# Side-chain swaps in a nanobody designed against a heme oxygenase

The starting design is a 125-residue nanobody that sits over a short loop and the neighbouring helices of a biliverdin-producing heme oxygenase from an unclassified Qipengyuania.

Target sequence: MALGDGYAEFLSIQYRARVPIEAWLERSASEVTVPRQTPLIARDLAELGIDVPTDLDGFEPDDMREALGICWTLAGSSMGNRAILMQRRKRGLDQANRFLCDPAMPAAWSRLRPVLETPTDETTAHNALRGAMRTFDRFLGLARREEMQIAA

Starting nanobody: QVQLVESGGGSVQAGGSLRLSCAASGSISDFLTVGWFRQAPGKEREGVAALSLRKGSAYYADSVKGRFTVSLDNAKNTVYLQMNSLKPEDTALYYCAASSKLVLNLFDPSQYQYWGQGTQVTVSA

Predicted starting complex, target first:
């Protein structure tokens, strides 16, 4: 990721990926959820003078048990955010770091770990895996699409 | 130990309204979720509405959406189920339930630890 040039694109990809996911988690009848981060991303993009993306693909998991894997993937991403934050701070880049600094997502991870480490039935494990893969594939697909648009 | 007590059941004609109450003997803020379930004779207990205290959101079964509303009065430690436009098929014994643990499916009765004794709702044609 290039310093400065790639950060706004990174945030835009995060926003595109996360808005529909957060909407689905909100309407699903499950206590398995994570804090919304897209308001933080929107504020960061505004500080950078970048409009939030508006053309958002849908996100429709087949089973509410996918929420466990979806949330695991979103919460696990906080490990990458910390590394990016540390690199930016080393270079004095203190603007637009609300998403990277979010303390709520690491706290959510602490609550999810015991659930994920507890043995569960085969159907729940299967759907959790599907949710994680669906979420990862969404981020990857959006990153690939953004790269093609820049190259064109 | 927290105890849940339902009230407000009764008989009403189709199209009518009832408001059920679920009073908790302890602090309702100690729960993550409060759910309303119902059981008609010969049928399995089914979830009709749930309130996630952590998410601050209410959830409804498709069969009652737009007709039922769940709400919380923290000061009275009471959860309400407002039932409007009642139909004969809403006739059932209604239960309040609560969970202090994470609930993966809010309409799954097996995930709730605390239960009231139920209040009967009868809707005449």
């Amino acid at each position: 990721m290039a310093l400065g040039d790639g950060y706004a694109e990174f945030l835009s990809i995060q926003y595109r990926a996360r808005v529909p996911i957060e909407a689905w988690l909100e309407r699903s009848a499950s206590e398995v959820t994570v804090p919304r981060q897209t308001p933080l991303i929107a504020r960061d993009l505004a500080e950078l003078g970048i409009d939030v993306p508006t053309d958002l693909d849908g996100f429709e998991p087949d089973d509410m048990r996918e929420a466990l894997g979806i949330c695991w993937t979103l919460a696990g991403s906080s490990m990458g955010n910390r590394a990016i934050l540390m690199q930016r701070r080393k270079r004095g880049l203190d603007q637009a770091n609300r998403f990277l600094c979010d303390p709520a997502m690491p706290a959510a991870w602490s609550r999810l770990r015991p659930v994920l480490e507890t043995p569960t039935d085969e159907t729940t494990a299967h759907n959790a895996l599907r949710g994680a893969m669906r979420t990862f594939d969404r981020f990857l697909g959006l990153a690939r699409r953004e790269e093609m648009q820049i190259a064109a | 130990q927290v105890q849940l007590v339902e009230s407000g059941g009764g008989s009403v004609q189709a199209g009518g309204s009832l408001r059920l109450s679920c009073a908790a003997s302890g602090s309702i803020s100690d729960f993550l979720t409060v759910g309303w379930f119902r059981q008609a004779p010969g049928k399995e207990r089914e979830g009709v509405a749930a309130l996630s205290l952590r998410k601050g959101s209410a959830y409804y079964a498709d069969s009652v959406k737009g007709r039922f509303t769940v709400s919380l009065d923290n000061a009275k430690n009471t959860v309400y189920l407002q039932m409007n436009s009642l139909k004969p098929e809403d006739t059932a014994l209604y239960y309040c339930a609560a969970s202090s643990k994470l609930v993966l499916n809010l309409f799954d009765p097996s995930q709730y630890q605390y239960w009231g004794q139920g209040t009967q709702v009868t809707v005449s044609a």

All structures and outcomes here are computed predictions, not laboratory measurements. Numbering is sequential along each chain and follows no antibody scheme.

The interface centres on target loop S28–V32. Binder T33 in CDR1 and S52 and R54 in CDR2 hydrogen-bond to target E31, while binder K55 and Y59 engage nearby backbone. CDR3 residues L102–F107 run along the loop and reach target M64, R65 and V115.

## Candidate 1: L104→Y

With L104→Y, the nanobody is predicted to bind better than the starting design. This CDR3 position keeps its backbone hydrogen bond to target S30 and its contact with V32, but trades R65 for L68, V115 and T124. The ring may suit this largely nonpolar helical surface. Binder R54 also loses an unfavourable proximity to target R111, which could contribute. The swap is carried forward.

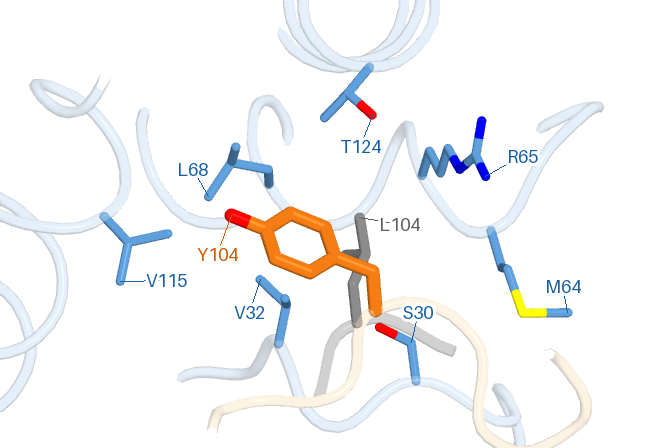
L104→Y is shown with the old side chain gray, the new one orange and target residues, including V32, L68, V115 and T124, blue. The close-ups each come from a single predicted structure, whose polar contacts are dashed; the text follows the consensus of the predictions, so the two can differ.

## Candidate 2: R54→Q + L102→T

The pair R54→Q + L102→T is predicted to bind far worse than candidate 1, the best design so far. Binder R54 had formed a salt bridge with target E31, and L102 had rested against target E31, V32 and V115. The variant has no reliable placement. Losing the positive charge is a plausible cause, although this comparison cannot separate the swaps.

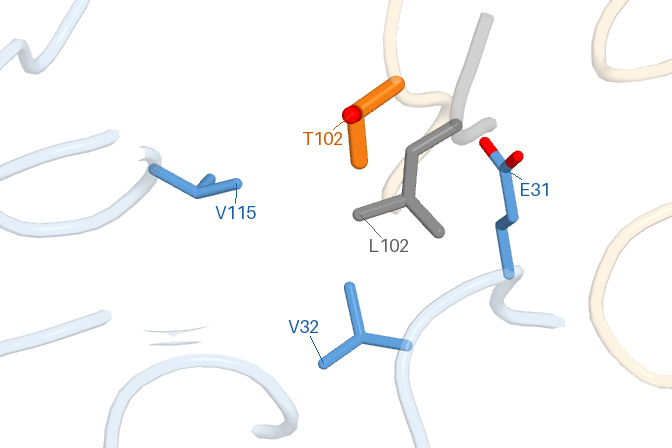
L102→T is shown beside target E31, V32 and V115.

## Candidate 3: Y104→I + L106→M

Combining Y104→I + L106→M gives better predicted binding than candidate 1. Both positions retain their backbone hydrogen bonds, to target S30 and A29 respectively. Isoleucine touches target R65 and L68, giving up V32, V115 and T124, while methionine adds S30 to leucine's contacts with A29 and E31. The flexible methionine may follow the loop more closely, but neither swap can be credited alone. Both are kept.

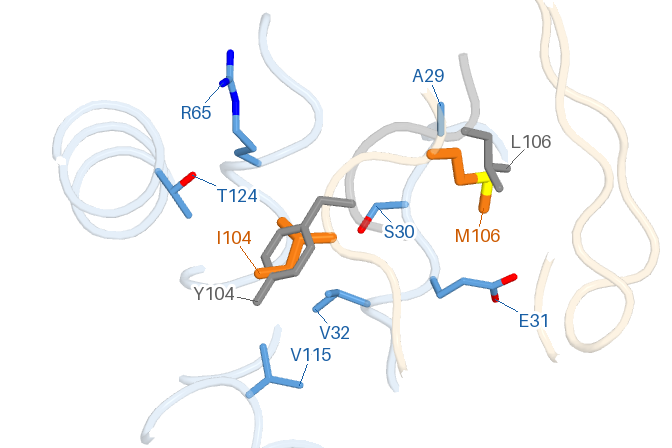
Y104→I + L106→M appear with target A29–V32, R65, V115 and T124.

## Candidate 4: K55→N + I104→L

For K55→N + I104→L, predicted binding is much worse than for candidate 3, and no dependable pose emerges. Binder K55 had hydrogen-bonded to the backbone of target L25, S28 and S30, and I104 had touched target R65 and L68. Since the starting design accommodates leucine at 104, suspicion falls on the asparagine, which lacks lysine's reach and charge.

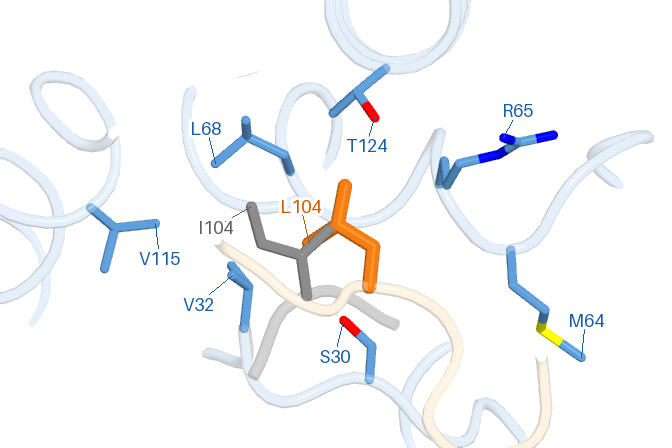
I104→L is drawn among target residues including S30, V32, R65 and L68.

## Candidate 5: N105→V

The single swap N105→V is predicted to bind far worse than candidate 3. The CDR3 asparagine had lain against target M64, whereas the valine variant cannot be positioned with confidence. That contact alone does not explain so large a loss; a β-branched residue might disturb the shape of CDR3.

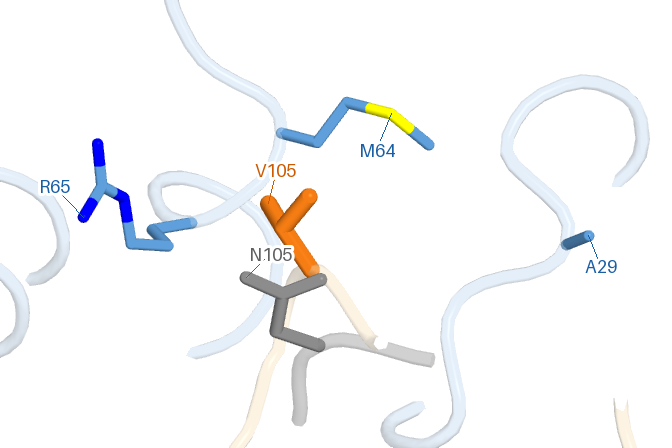
N105→V is shown near target A29, M64 and R65.

## Candidate 6: T33→D + Y59→N

Together, T33→D + Y59→N make predicted binding much worse than that of candidate 3, leaving the pose uncertain. Binder T33 had hydrogen-bonded to target E31, which an aspartate would probably repel. Binder Y59 had bonded to the backbone of target E26 and covered R27–A29, a span asparagine is unlikely to match. Either swap could be responsible.

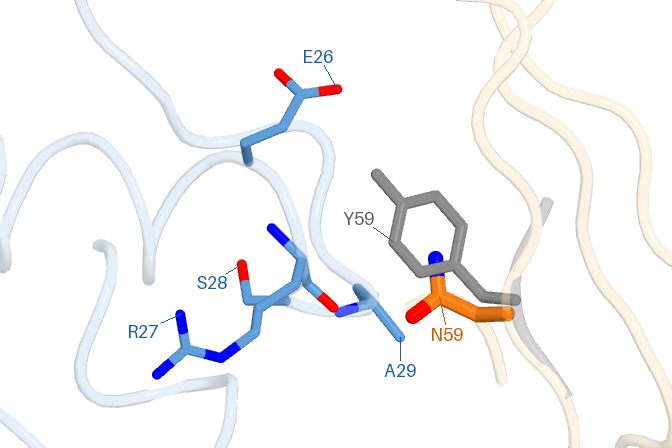
Y59→N is overlaid on the earlier design's pose beside target E26–A29.

## Candidate 7: Y59→K

A nanobody carrying Y59→K is predicted to bind far worse than candidate 3 and has no well-defined position on the target. Lysine can donate hydrogen bonds, but it lacks the flat ring that lies across target R27, S28 and A29, and it brings positive charge near R27. The tyrosine's shape therefore seems important.

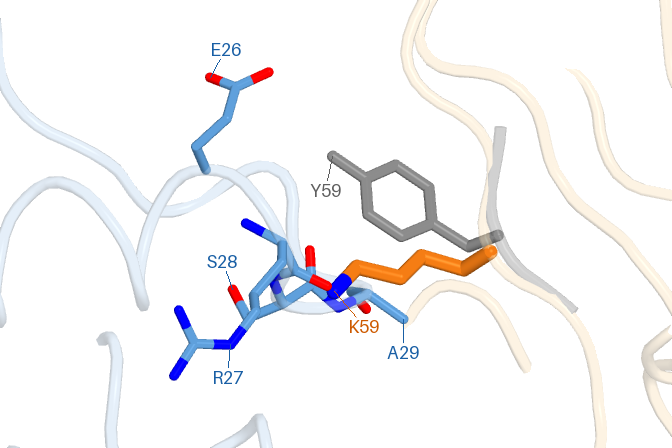
Y59→K is superimposed on the earlier pose, with target E26, R27, S28 and A29.

## Candidate 8: L102→T

On its own, L102→T is predicted to bind better than candidate 3. Threonine keeps leucine's contacts with target E31 and V115 and gives up V32. A smaller, polar side chain may be more comfortable beside the glutamate, although no new hydrogen bond appears. The result also points to R54→Q as the likely liability in candidate 2, allowing for the different background. This becomes the best design so far.

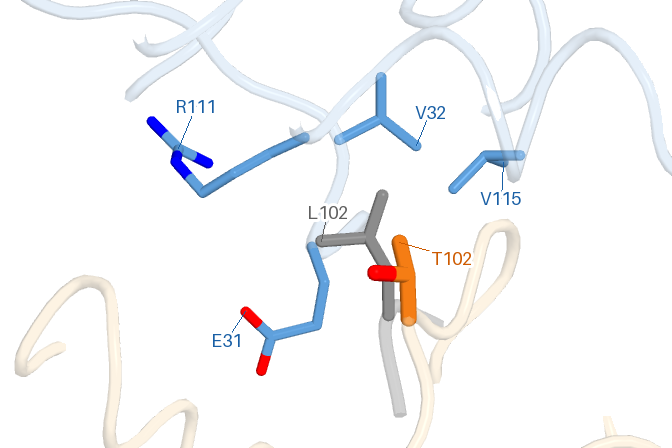
L102→T appears with target E31, V32, R111 and V115.

## Candidate 9: S57→R

Predicted binding with S57→R is about the same as for candidate 8. In CDR2, serine's hydrogen bond to target E26 gives way to a salt bridge and packing with the same residue, while binder K55 loses its contact with E26. The gains and losses may cancel, and serine stays.

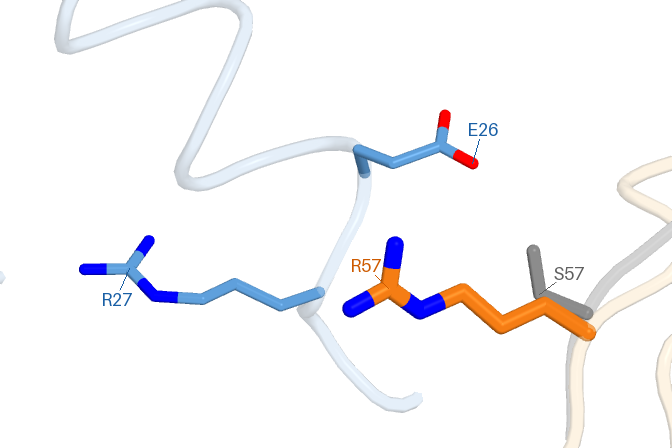
S57→R is shown beside target E26 and R27.

## Candidate 10: I104→Y + M106→V

Relative to candidate 8, I104→Y + M106→V is predicted to bind much worse, with no trustworthy pose. Binder I104 had contacted target R65, V115 and T124, and M106 had lain along target A29–E31. Tyrosine is accommodated at 104 in candidate 1, so the short, branched valine is the likelier problem, though it is not tested alone.

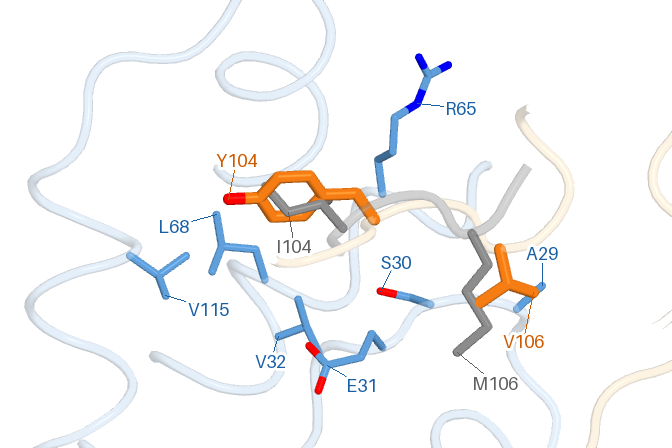
I104→Y + M106→V are drawn with target A29–V32, R65, L68 and V115.

## Candidate 11: T33→V + V103→N

The swaps T33→V + V103→N yield far worse predicted binding than candidate 8, and the complex is poorly defined. Valine resembles threonine in shape but has no hydroxyl to offer target E31. Binder V103 had paired with E31 backbone to backbone, an arrangement asparagine might distort. Their separate effects are unknown.

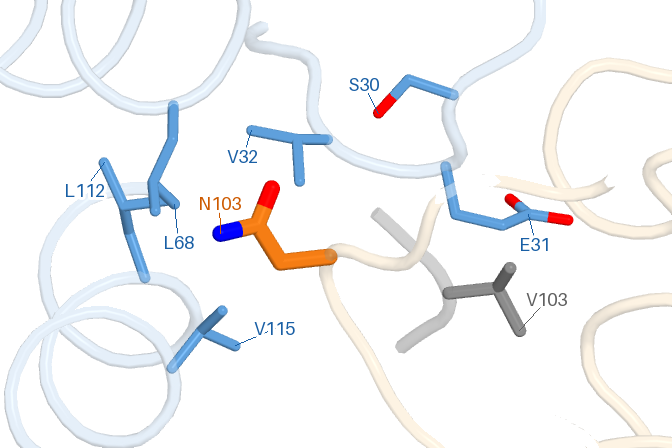
V103→N is laid onto the earlier pose near target S30–V32, L68, L112 and V115.

## Candidate 12: M106→R

With M106→R, the design is predicted to bind much worse than candidate 8. Methionine had nestled against target A29–E31, its backbone bonded to that of A29; the arginine variant finds no convincing placement. A bulky charged group is probably hard to fit where leucine and methionine both sit.

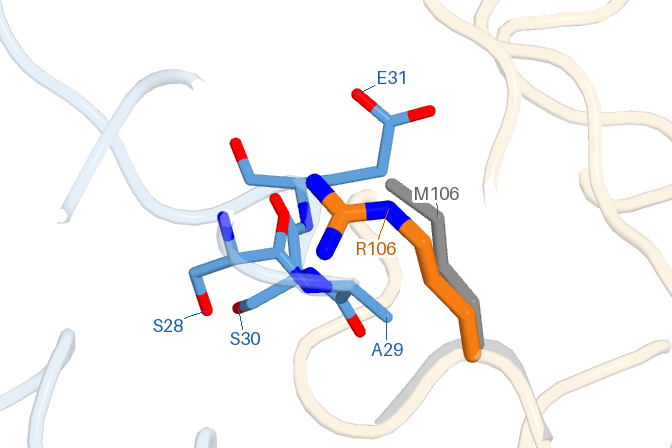
M106→R is overlaid on the earlier pose alongside target S28–E31.

## Candidate 13: K55→T

K55→T leaves the nanobody predicted to bind far worse than candidate 8, without a reliable pose. Lysine had touched target E26 and donated hydrogen bonds to the backbone of L25, S28 and S30, where a helix ends. Exposed carbonyls there suit a positive amino group, and threonine is probably too short to reach them. The same reasoning fits asparagine in candidate 4.

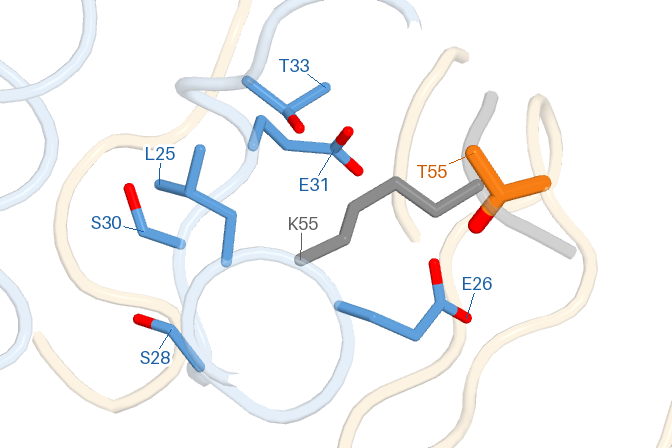
K55→T is superimposed on the earlier pose near target L25, E26, S28 and S30.

## Candidate 14: M106→Y + F107→K

For M106→Y + F107→K, the prediction is much worse binding than candidate 8, with the pose unresolved. Binder M106 had followed the target loop, and F107 had leaned on target A29 and M64. A rigid tyrosine may crowd the loop, or lysine may be a poor partner for those nonpolar residues.

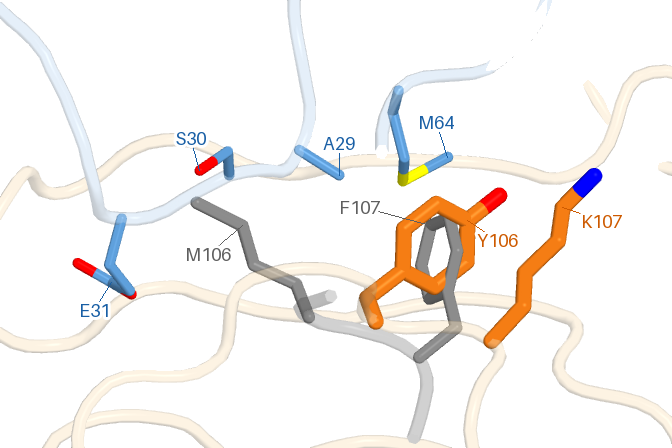
M106→Y + F107→K appear with target A29, S30, E31 and M64.

## Candidate 15: N105→R + F107→Y

The combination N105→R + F107→Y is predicted to bind far worse than candidate 8. Both original residues had touched target M64, and their replacements cannot be placed reliably. Arginine might be repelled by target R65, or the added hydroxyl might suit the nonpolar contact poorly; the cause remains open.

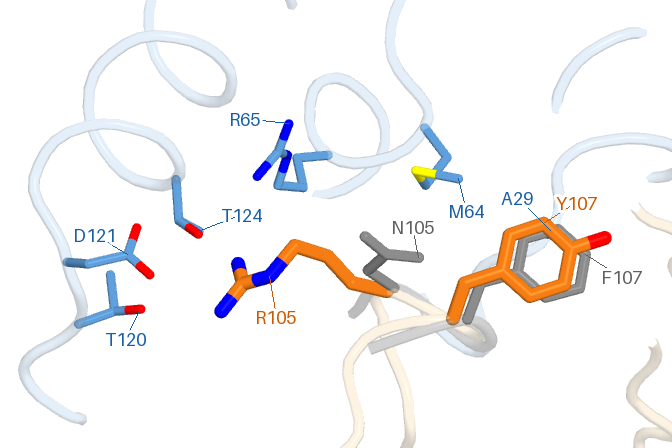
N105→R + F107→Y are laid onto the earlier pose near target A29, M64, R65 and D121.

## Candidate 16: T33→E + M106→T

With T33→E + M106→T, predicted binding is much worse than for candidate 8, and the nanobody adopts a different pose. Binder positions 33 and 106, formerly on target E31 and A29–E31, now both meet target R27, through a salt bridge and a hydrogen bond respectively. These new bonds apparently do not make up for the original hold on the loop.

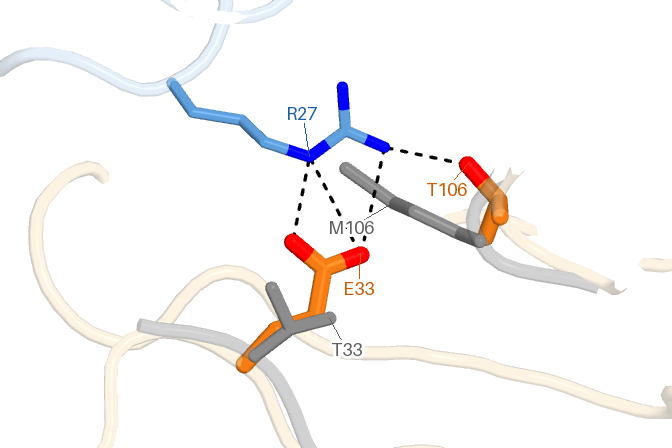
T33→E + M106→T are shown with target R27, the old binder laid onto the new pose.

## Candidate 17: S57→P + F107→M

Against candidate 8, S57→P + F107→M is predicted to bind far worse, and its placement is uncertain. Proline removes the hydroxyl available to target E26 and may bend CDR2, while methionine replaces the ring that meets target A29 and M64. Either or both could account for the loss.

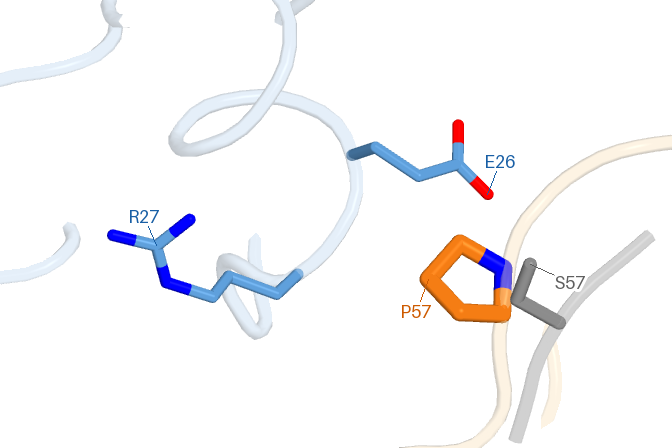
S57→P is overlaid on the earlier pose beside target E26 and R27.

## Final design: L102→T + L104→I + L106→M

Candidate 8 is the best design overall. It has a confidently modelled interface and is predicted to bind far better than the starting nanobody.

Final sequence: QVQLVESGGGSVQAGGSLRLSCAASGSISDFLTVGWFRQAPGKEREGVAALSLRKGSAYYADSVKGRFTVSLDNAKNTVYLQMNSLKPEDTALYYCAASSKTVINMFDPSQYQYWGQGTQVTVSA

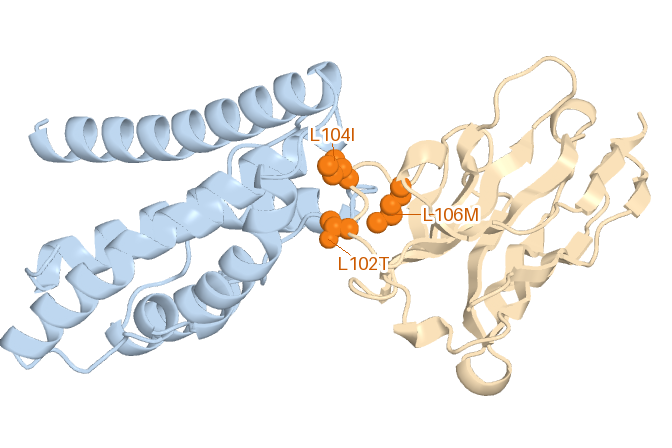
The final complex shows the target in pale blue and the binder in pale orange, with the side chains from L102→T + L104→I + L106→M as orange spheres.

The predictions favor a binder that surrounds target E31 with hydrogen-bond donors and holds the adjacent backbone. That means small hydroxyl-bearing residues at binder positions 33 and 52, arginine at 54, a long positive lysine at 55 and tyrosine's ring at 59. Position 57 accepts serine or arginine.

In CDR3, binder positions 103, 104 and 106 bond to the target loop through their backbones. The favored side chains are a small polar threonine at 102, nonpolar valine and isoleucine at 103 and 104, asparagine at 105, flexible methionine at 106 and phenylalanine at 107.

Single swaps argue against shortening K55, putting lysine at 59, valine at 105 or arginine at 106. Acidic residues at 33, proline at 57 and replacements for R54, V103 or F107 also look unfavourable in the predictions, though that evidence comes only from paired swaps.